User: A glutamate near the tail of dipeptidyl-peptidase 5 from Xanthomonadaceae lies between the two chains of this antibody Fv. How do mutations affect the interface around it?

Target: MRSPSARNDWGGGDFQDILDGVDLLEKEGVVDPQRLAIGGWSYGGYMAAWAVAHSPRFKTAIVGAGVIDIGAMALTTDTPDYLPGYFGDPLSNRNTYDEHSPIRHAGNIRVPVLILHGEQDRRVPLSQGEMLYRALRFNDTPVEMVTYPRGPHWFFEQAHGRDVQQRVLDWLDQQLGTEPVR

Starting Fv: VH: QVHLVQSGSELKKPGASVKVSCKASGYKLTDLLVKWVRQAPGQGLEWMGWIDTETGEPAYAQGFTGRFVFSLDTSVDTAFLEISSLKTEDTGIYYCATTGSFTKIGDTKIFSAKPVWGRGTLVTVSS VL: QSVLTQPPSASGTPGQSVNISCSGSSSNIGDNPVYWYQQLPGTAPKLLIYRDDKRSSGVPDRFSGSKSDTSASLAISGLRSEDEADYYCATWDSSLNAMLFGGGTKLTVL

The predicted pose of the binder on its target:
């Protein structure tokens, strides 16, 4: 059992926490192990992409503003000190950046992925979502990408928020067979 | 395991109000998406609408936009259906159900399509 | 009457097969996935089939769903006495902007 931490553990203990949490939910009968999906925004988007690259337990992933190539992000983000705080100098530690990047492992993603990304995201640049989209297309993995005009890293327009919610619900219905609510 | 525990039978006169409760047990209400379904005596199922337990926003089916109110009290993990100005045609069994669930682990959501139904609450409206 | 039409009853003997039909229109079954529910006497409905032909977790493979055009069918093979229940089809209707249930079919196992 890990002690609580304020720092992310990219592709390490945080991913193990996901697997342990799913194990517990399955044991308690809270989830259907044949119809699981994983999703999130920002770091949660990273984890969704990472999880479907490293585990067959999920039928689909929803990647919102997700970090895909940590090295490229370290050199393009509007918070340039953030990732070097985890991984050090991105020019001299390239293997470490690559090993913790979902793009390095994208060849293993064989489940459908929904990508949601703001076109004006300066925290996690749009190119992060675009490279995941293209990598999955190269692999013939089903993928859909939705971009949001004027969308920053955290959306504030109600129309953007509603569209995200609607697309997530529709995607889950399509991929897991949830009952429609609308 | 997740259970939806509904309040007991209600006997009411026309014009009164009733509030049916639906308590999540073994799961937090905020991890559920809750719908309401009515079944009149000897009749089939009738979708009434749903409430998003994360936002508290309800959506009502046609014919249920007036006297029917969905609400939440997340402090006790309970969803409610309130029916005002009761009519004899409101007599029936009222079910709460989920269409699926999610659970947060850190910044990540795990979604599951495992629906759960309450056992129903009989509401009888008789003069 | 219900927009989704089901026969009010069906019957079979143990070991036989039975089909329960559900007729709709282009705005519901034609455009939208179909779901099937089982309701045992005195109990809440249970999801059997989702998205036309996929079995819910824990549902035996003797239950199957199909859809053609604006009609759907639930097939039950190897009929057993515990299958005696009401069966409902359900789907979204894009014209009405509402979820519809069929009127239900009471299955009797003789």

Expert: That is target Glu179, held by the heavy chain (HC) and light chain (LC), while CDR-H3 runs along a nearby strand. Numbering is sequential within each chain. All structures and effects here are model predictions, plausible but untested. Each variant is compared with the incumbent, the best design so far.

User: Could HC Ser101Asp cost the binder some grip?

Expert: No, the predicted grip stays about the same. In CDR-H3, serine grazes target Val30, whereas aspartate finds no steady partner. The pose shifts, gaining contact with target Leu25 but losing HC Lys35's salt bridge to Glu179. The starting design remains the incumbent.

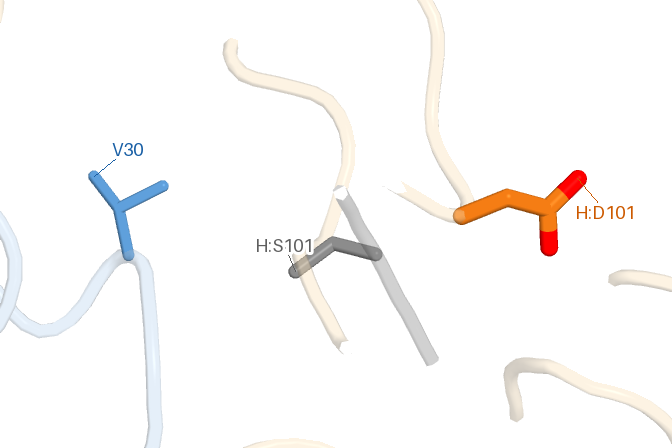
HC Ser101Asp beside target Val30, with the old side chain gray, the new orange and target residues blue. Only one of the repeated predictions is pictured each time, with dashes for its possible hydrogen bonds; some don't hold up in repeat predictions, and the text doesn't count them.

User: Is binding lost with HC Thr55Ala?

Expert: No, predicted binding is essentially preserved. Neither residue at this CDR-H2 position steadily contacts the target, which probably explains the tolerance. The incumbent stays.

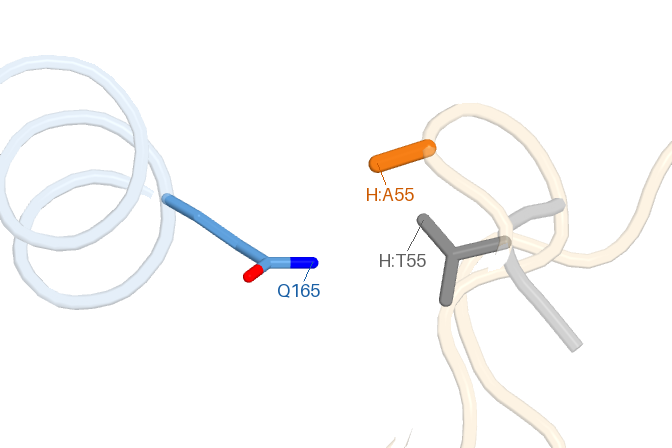
HC Thr55Ala near target Gln165.

User: Does HC Ile110Arg + Ala113Ser bind better than the incumbent?

Expert: No, it is predicted to be far poorer, and cannot be reliably placed on the target. In the incumbent's CDR-H3, Ile110 nestles among target Val22, Ile38 and Phe58, while Ala113 meets Arg35, Leu176 and Thr178. Burying arginine's charge is a likely problem, though serine may contribute.

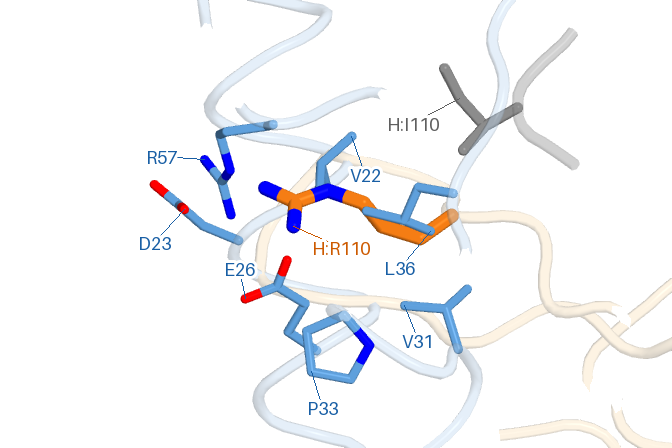
HC Ile110Arg overlaid on the earlier pose, near target Val22, Val31 and Leu36.

User: Could HC Leu33Ala + Lys114Val loosen the grip?

Expert: No, the modelled grip tightens greatly, making this the new incumbent. In CDR-H1, alanine gives up most of leucine's contact with target Val181. In CDR-H3, valine loses lysine's hydrogen bond to the target Gly29 backbone but still rests against Val31. HC Tyr27 and Leu32 gain target Leu25 and Leu169, respectively. Smaller side chains may let the loops settle, but neither mutation can take sole credit.

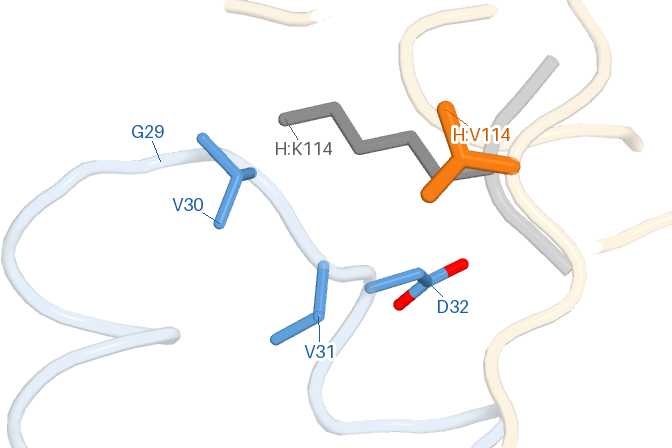
HC Lys114Val beside target Gly29, Val30, Val31 and Asp32.

User: Does binding suffer with HC Thr99Phe + Phe111Trp?

Expert: Yes, predicted binding declines, so both are dropped. In CDR-H3, Phe99 keeps threonine's contact with target Glu179 but not Val181. Trp111 retains target Ala37, Ile38 and Leu172 and adds Gly39, Ile62 and Val168. However, the new HC Tyr27 and Leu32 contacts vanish, perhaps displaced by the added bulk.

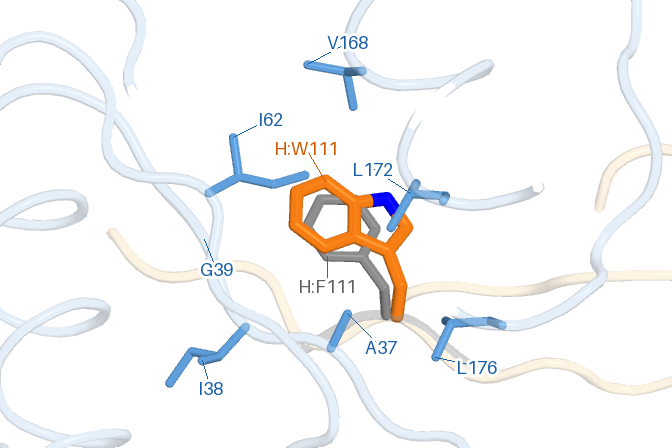
HC Phe111Trp among target Ala37, Ile38, Ile62, Val168 and Leu172.

User: Is HC Phe111Lys an improvement on the incumbent?

Expert: No, it is computed to bind far worse. The backbone hydrogen bond to target Ala37 survives, but lysine abandons the ring's packing against Ala37 and Ile38, lying along Leu172 and Leu176. A flexible, charged chain probably fills this hydrophobic pocket poorly.

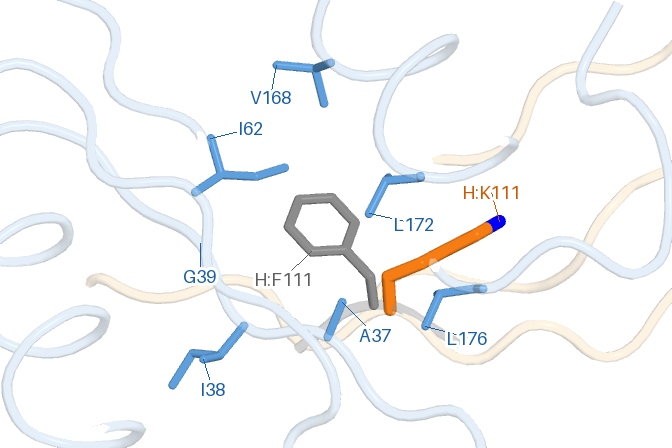
HC Phe111Lys among target Ala37, Ile38, Leu172 and Leu176.

User: Could HC Leu32Ala + Val114Arg weaken the hold?

Expert: Yes, the predicted hold weakens sharply, and the incumbent stands. Alanine in CDR-H1 loses leucine's contacts with target Leu169 and Leu172, while arginine leaves target Val31 for Val30. Either loss of hydrophobic packing could be responsible.

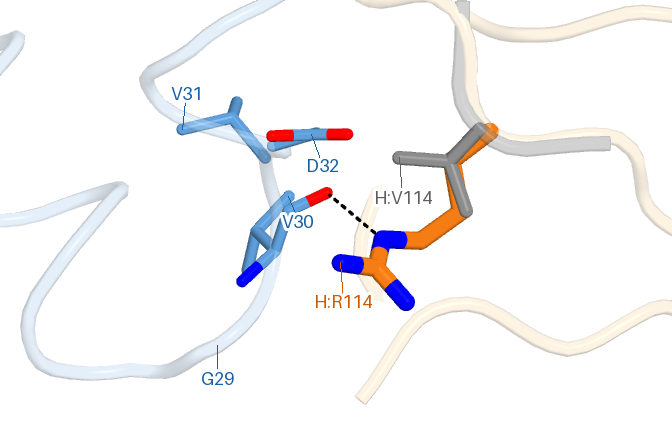
HC Val114Arg beside target Val30 and Val31.

User: Is binding lost with LC Ser56Met?

Expert: No, modelled binding is about level. Serine in CDR-L2 brushes target Arg35, and methionine reaches Gly177 instead. This contact seems too peripheral to matter, and the mutation is not kept.

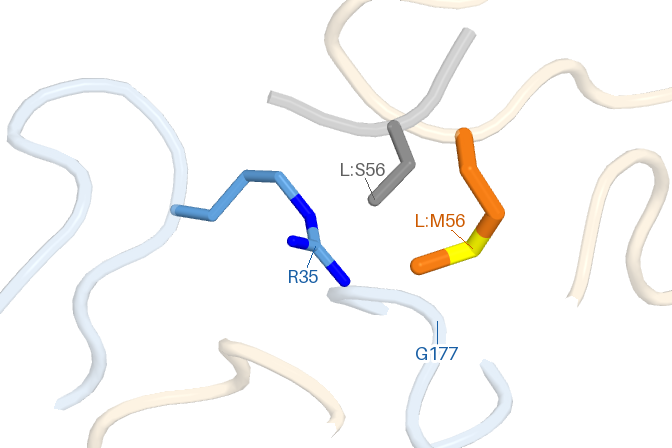
LC Ser56Met near target Arg35 and Gly177.

User: Does HC Phe111Trp alone beat the incumbent?

Expert: No, it is predicted to bind worse. Tryptophan again adds target Gly39, Ile62 and Val168, and again HC Tyr27 loses Leu25 and HC Leu32 loses Leu169. The larger ring may fill its pocket at the expense of CDR-H1's fit.

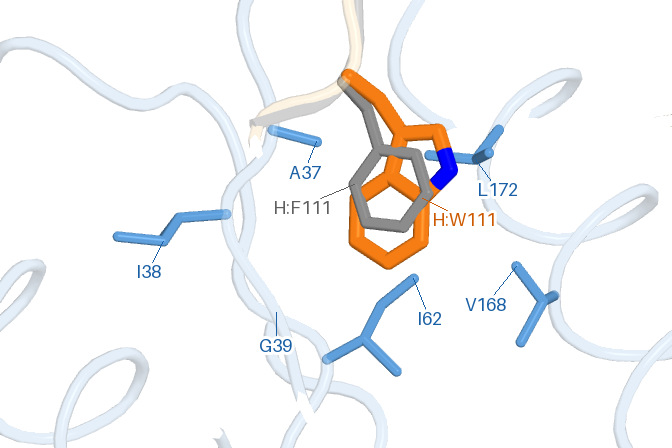
HC Phe111Trp with target Ala37, Ile38, Gly39, Ile62, Val168 and Leu172.

User: Could HC Gly100Glu cost some grip?

Expert: Yes, the computed grip loosens, so glycine stays. This CDR-H3 glycine only skims target Thr178, and glutamate presses against it. Meanwhile HC Leu32 loses target Leu169 and HC Lys35 loses packing with Glu179, suggesting little room for a charged side chain.

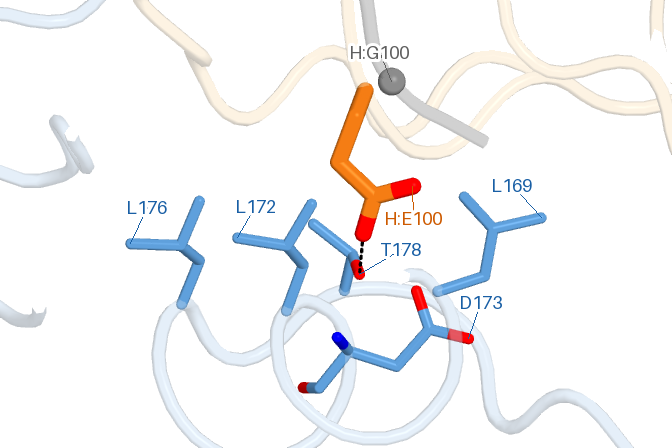
HC Gly100Glu near target Leu172, Asp173, Leu176 and Thr178.

User: Does binding fall with LC Arg51Asp + Ser56Arg?

Expert: Yes, predicted binding falls, and both are discarded. In CDR-L2, Arg51 forms a salt bridge with target Asp173 and a hydrogen bond to the Gln174 backbone; aspartate keeps neither. Arg56, like serine, just grazes target Arg35. Charge reversal beside Asp173 is the likelier cause, though it is not isolated.

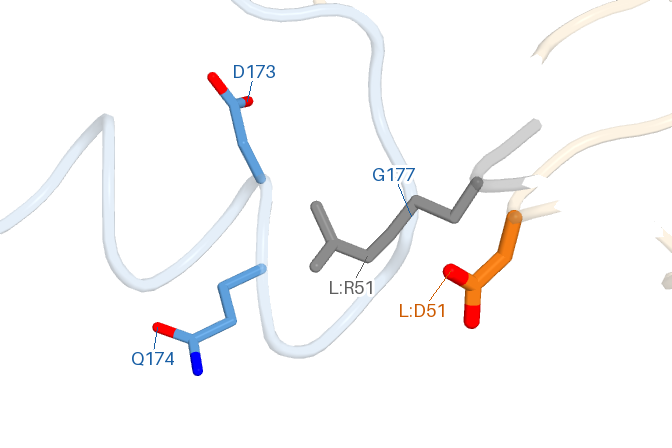
LC Arg51Asp near target Asp173, Gln174 and Gly177.

User: Is the HC Ile110Trp variant the better binder?

Expert: No, it is predicted to be much poorer, with no trustworthy binding position. Isoleucine's pocket between target Val22, Ile38 and Phe58 probably cannot take something so large, which also fits the arginine result.

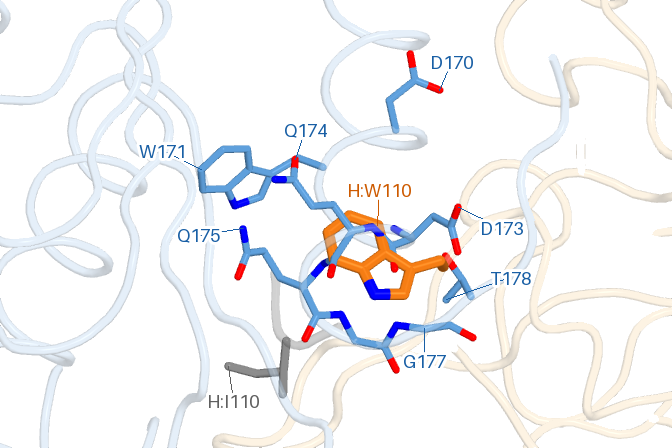
HC Ile110Trp overlaid on the earlier pose, near target Trp171, Asp173, Gln174 and Leu176.

User: Could HC Ile105Tyr relax the grip?

Expert: No, the predicted grip hardly changes. This CDR-H3 isoleucine touches target Asp17, Ile18 and Gly21. Tyrosine drops Asp17 and adds a hydrogen bond to the Gly21 backbone, while HC Thr103 loses target Leu25. The exchanges seem to cancel, and the incumbent stays.

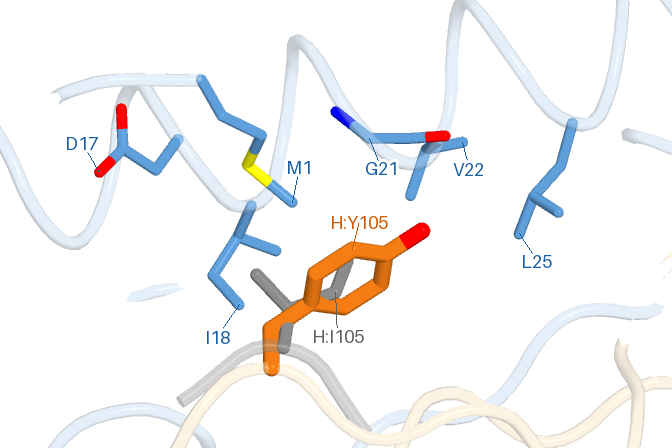
HC Ile105Tyr beside target Asp17, Ile18, Gly21 and Leu25.

User: Is binding lost with HC Lys109Thr + LC Ser57Tyr?

Expert: Yes, modelled binding declines, so neither is kept. Threonine preserves CDR-H3's backbone hydrogen bond to target Gly39. Where LC Ser57 skims target Asp32 and Arg35, tyrosine leans on Asp32 and Pro33. CDR-H1 loses contact with target Leu25, Val30 and Leu169, but it is unclear which mutation is responsible.

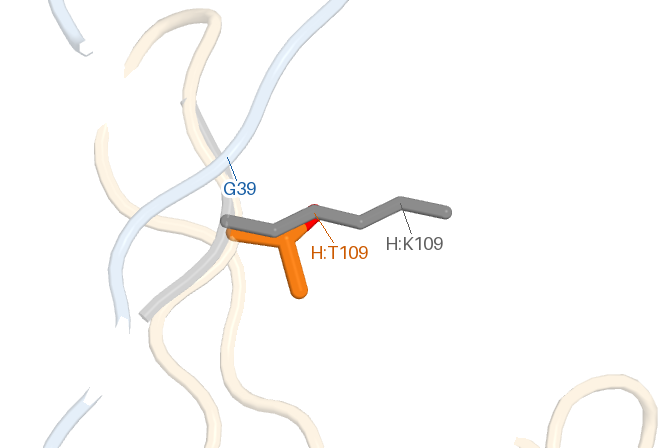
HC Lys109Thr beside target Gly39.

User: Does HC Glu54Asp outdo the incumbent?

Expert: No, it is computed to bind worse. Both CDR-H2 acids only brush target Gln165, so local contacts offer no explanation, although HC Leu32 loses target Leu169 elsewhere.

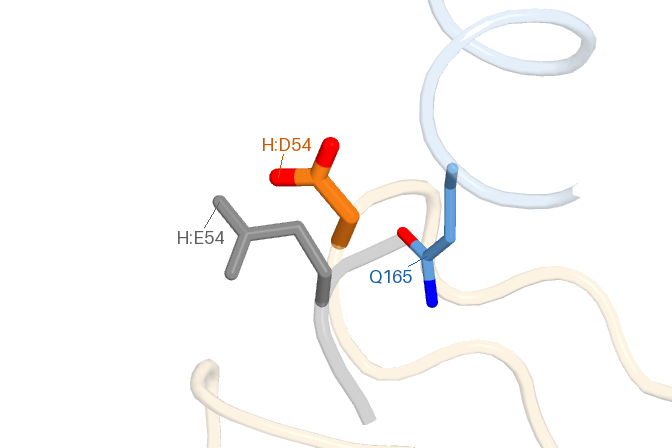
HC Glu54Asp near target Gln165.

User: Could HC Thr103Ile cost some grip?

Expert: No, the predicted grip becomes far tighter, and this variant is the new incumbent. Both CDR-H3 side chains lie against target Leu25, but isoleucine replaces a hydroxyl with hydrocarbon, probably a better match for leucine. HC Val2 also regains target Val30.

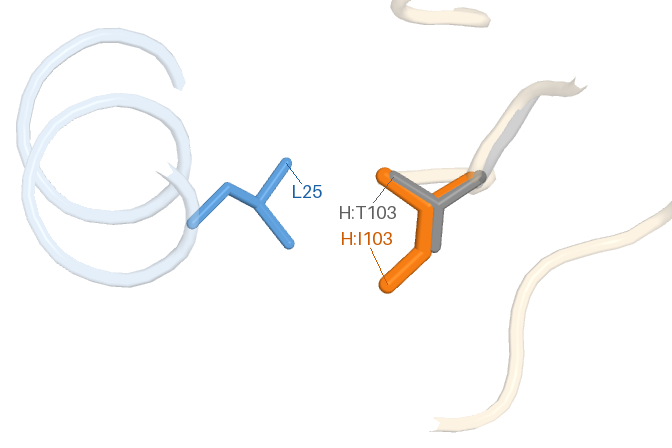
HC Thr103Ile against target Leu25.

User: Which design is best overall?

Expert: The one carrying HC Leu33Ala + Thr103Ile + Lys114Val, which is predicted to bind far better than the start, with a confidently modelled interface.

Final Fv: VH: QVHLVQSGSELKKPGASVKVSCKASGYKLTDLAVKWVRQAPGQGLEWMGWIDTETGEPAYAQGFTGRFVFSLDTSVDTAFLEISSLKTEDTGIYYCATTGSFIKIGDTKIFSAVPVWGRGTLVTVSS VL: QSVLTQPPSASGTPGQSVNISCSGSSSNIGDNPVYWYQQLPGTAPKLLIYRDDKRSSGVPDRFSGSKSDTSASLAISGLRSEDEADYYCATWDSSLNAMLFGGGTKLTVL

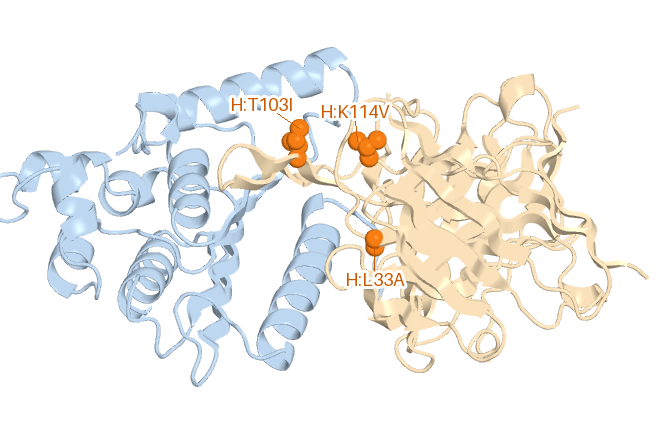
The final complex, target pale blue and binder pale orange, with mutated side chains as orange spheres.

User: What does this target want from a binder?

Expert: The predictions favor a CDR-H3 whose backbone pairs with target Ala37 and Gly39, anchored by hydrophobic side chains of the right size: HC Ile110 among target Val22, Ile38 and Phe58, and HC Phe111 against Ile38 and Leu172. They also favor HC Ile103 on target Leu25. With less certainty, since these mutations come in pairs, they support HC Val114 on target Val31, HC Leu32 on Leu169 and Leu172, and a small HC Ala33.

At the polar edge, the best model pairs HC Lys35 with target Glu179 and LC Arg51 with Asp173. HC positions 55, 101 and 105 and LC position 56 tolerate some change. The predictions argue against charge or tryptophan at HC 110 and 111, glutamate at HC 100, shortening HC Glu54, and probably an acid facing target Asp173. Extra contacts at one position are no gain if neighboring loops lose theirs.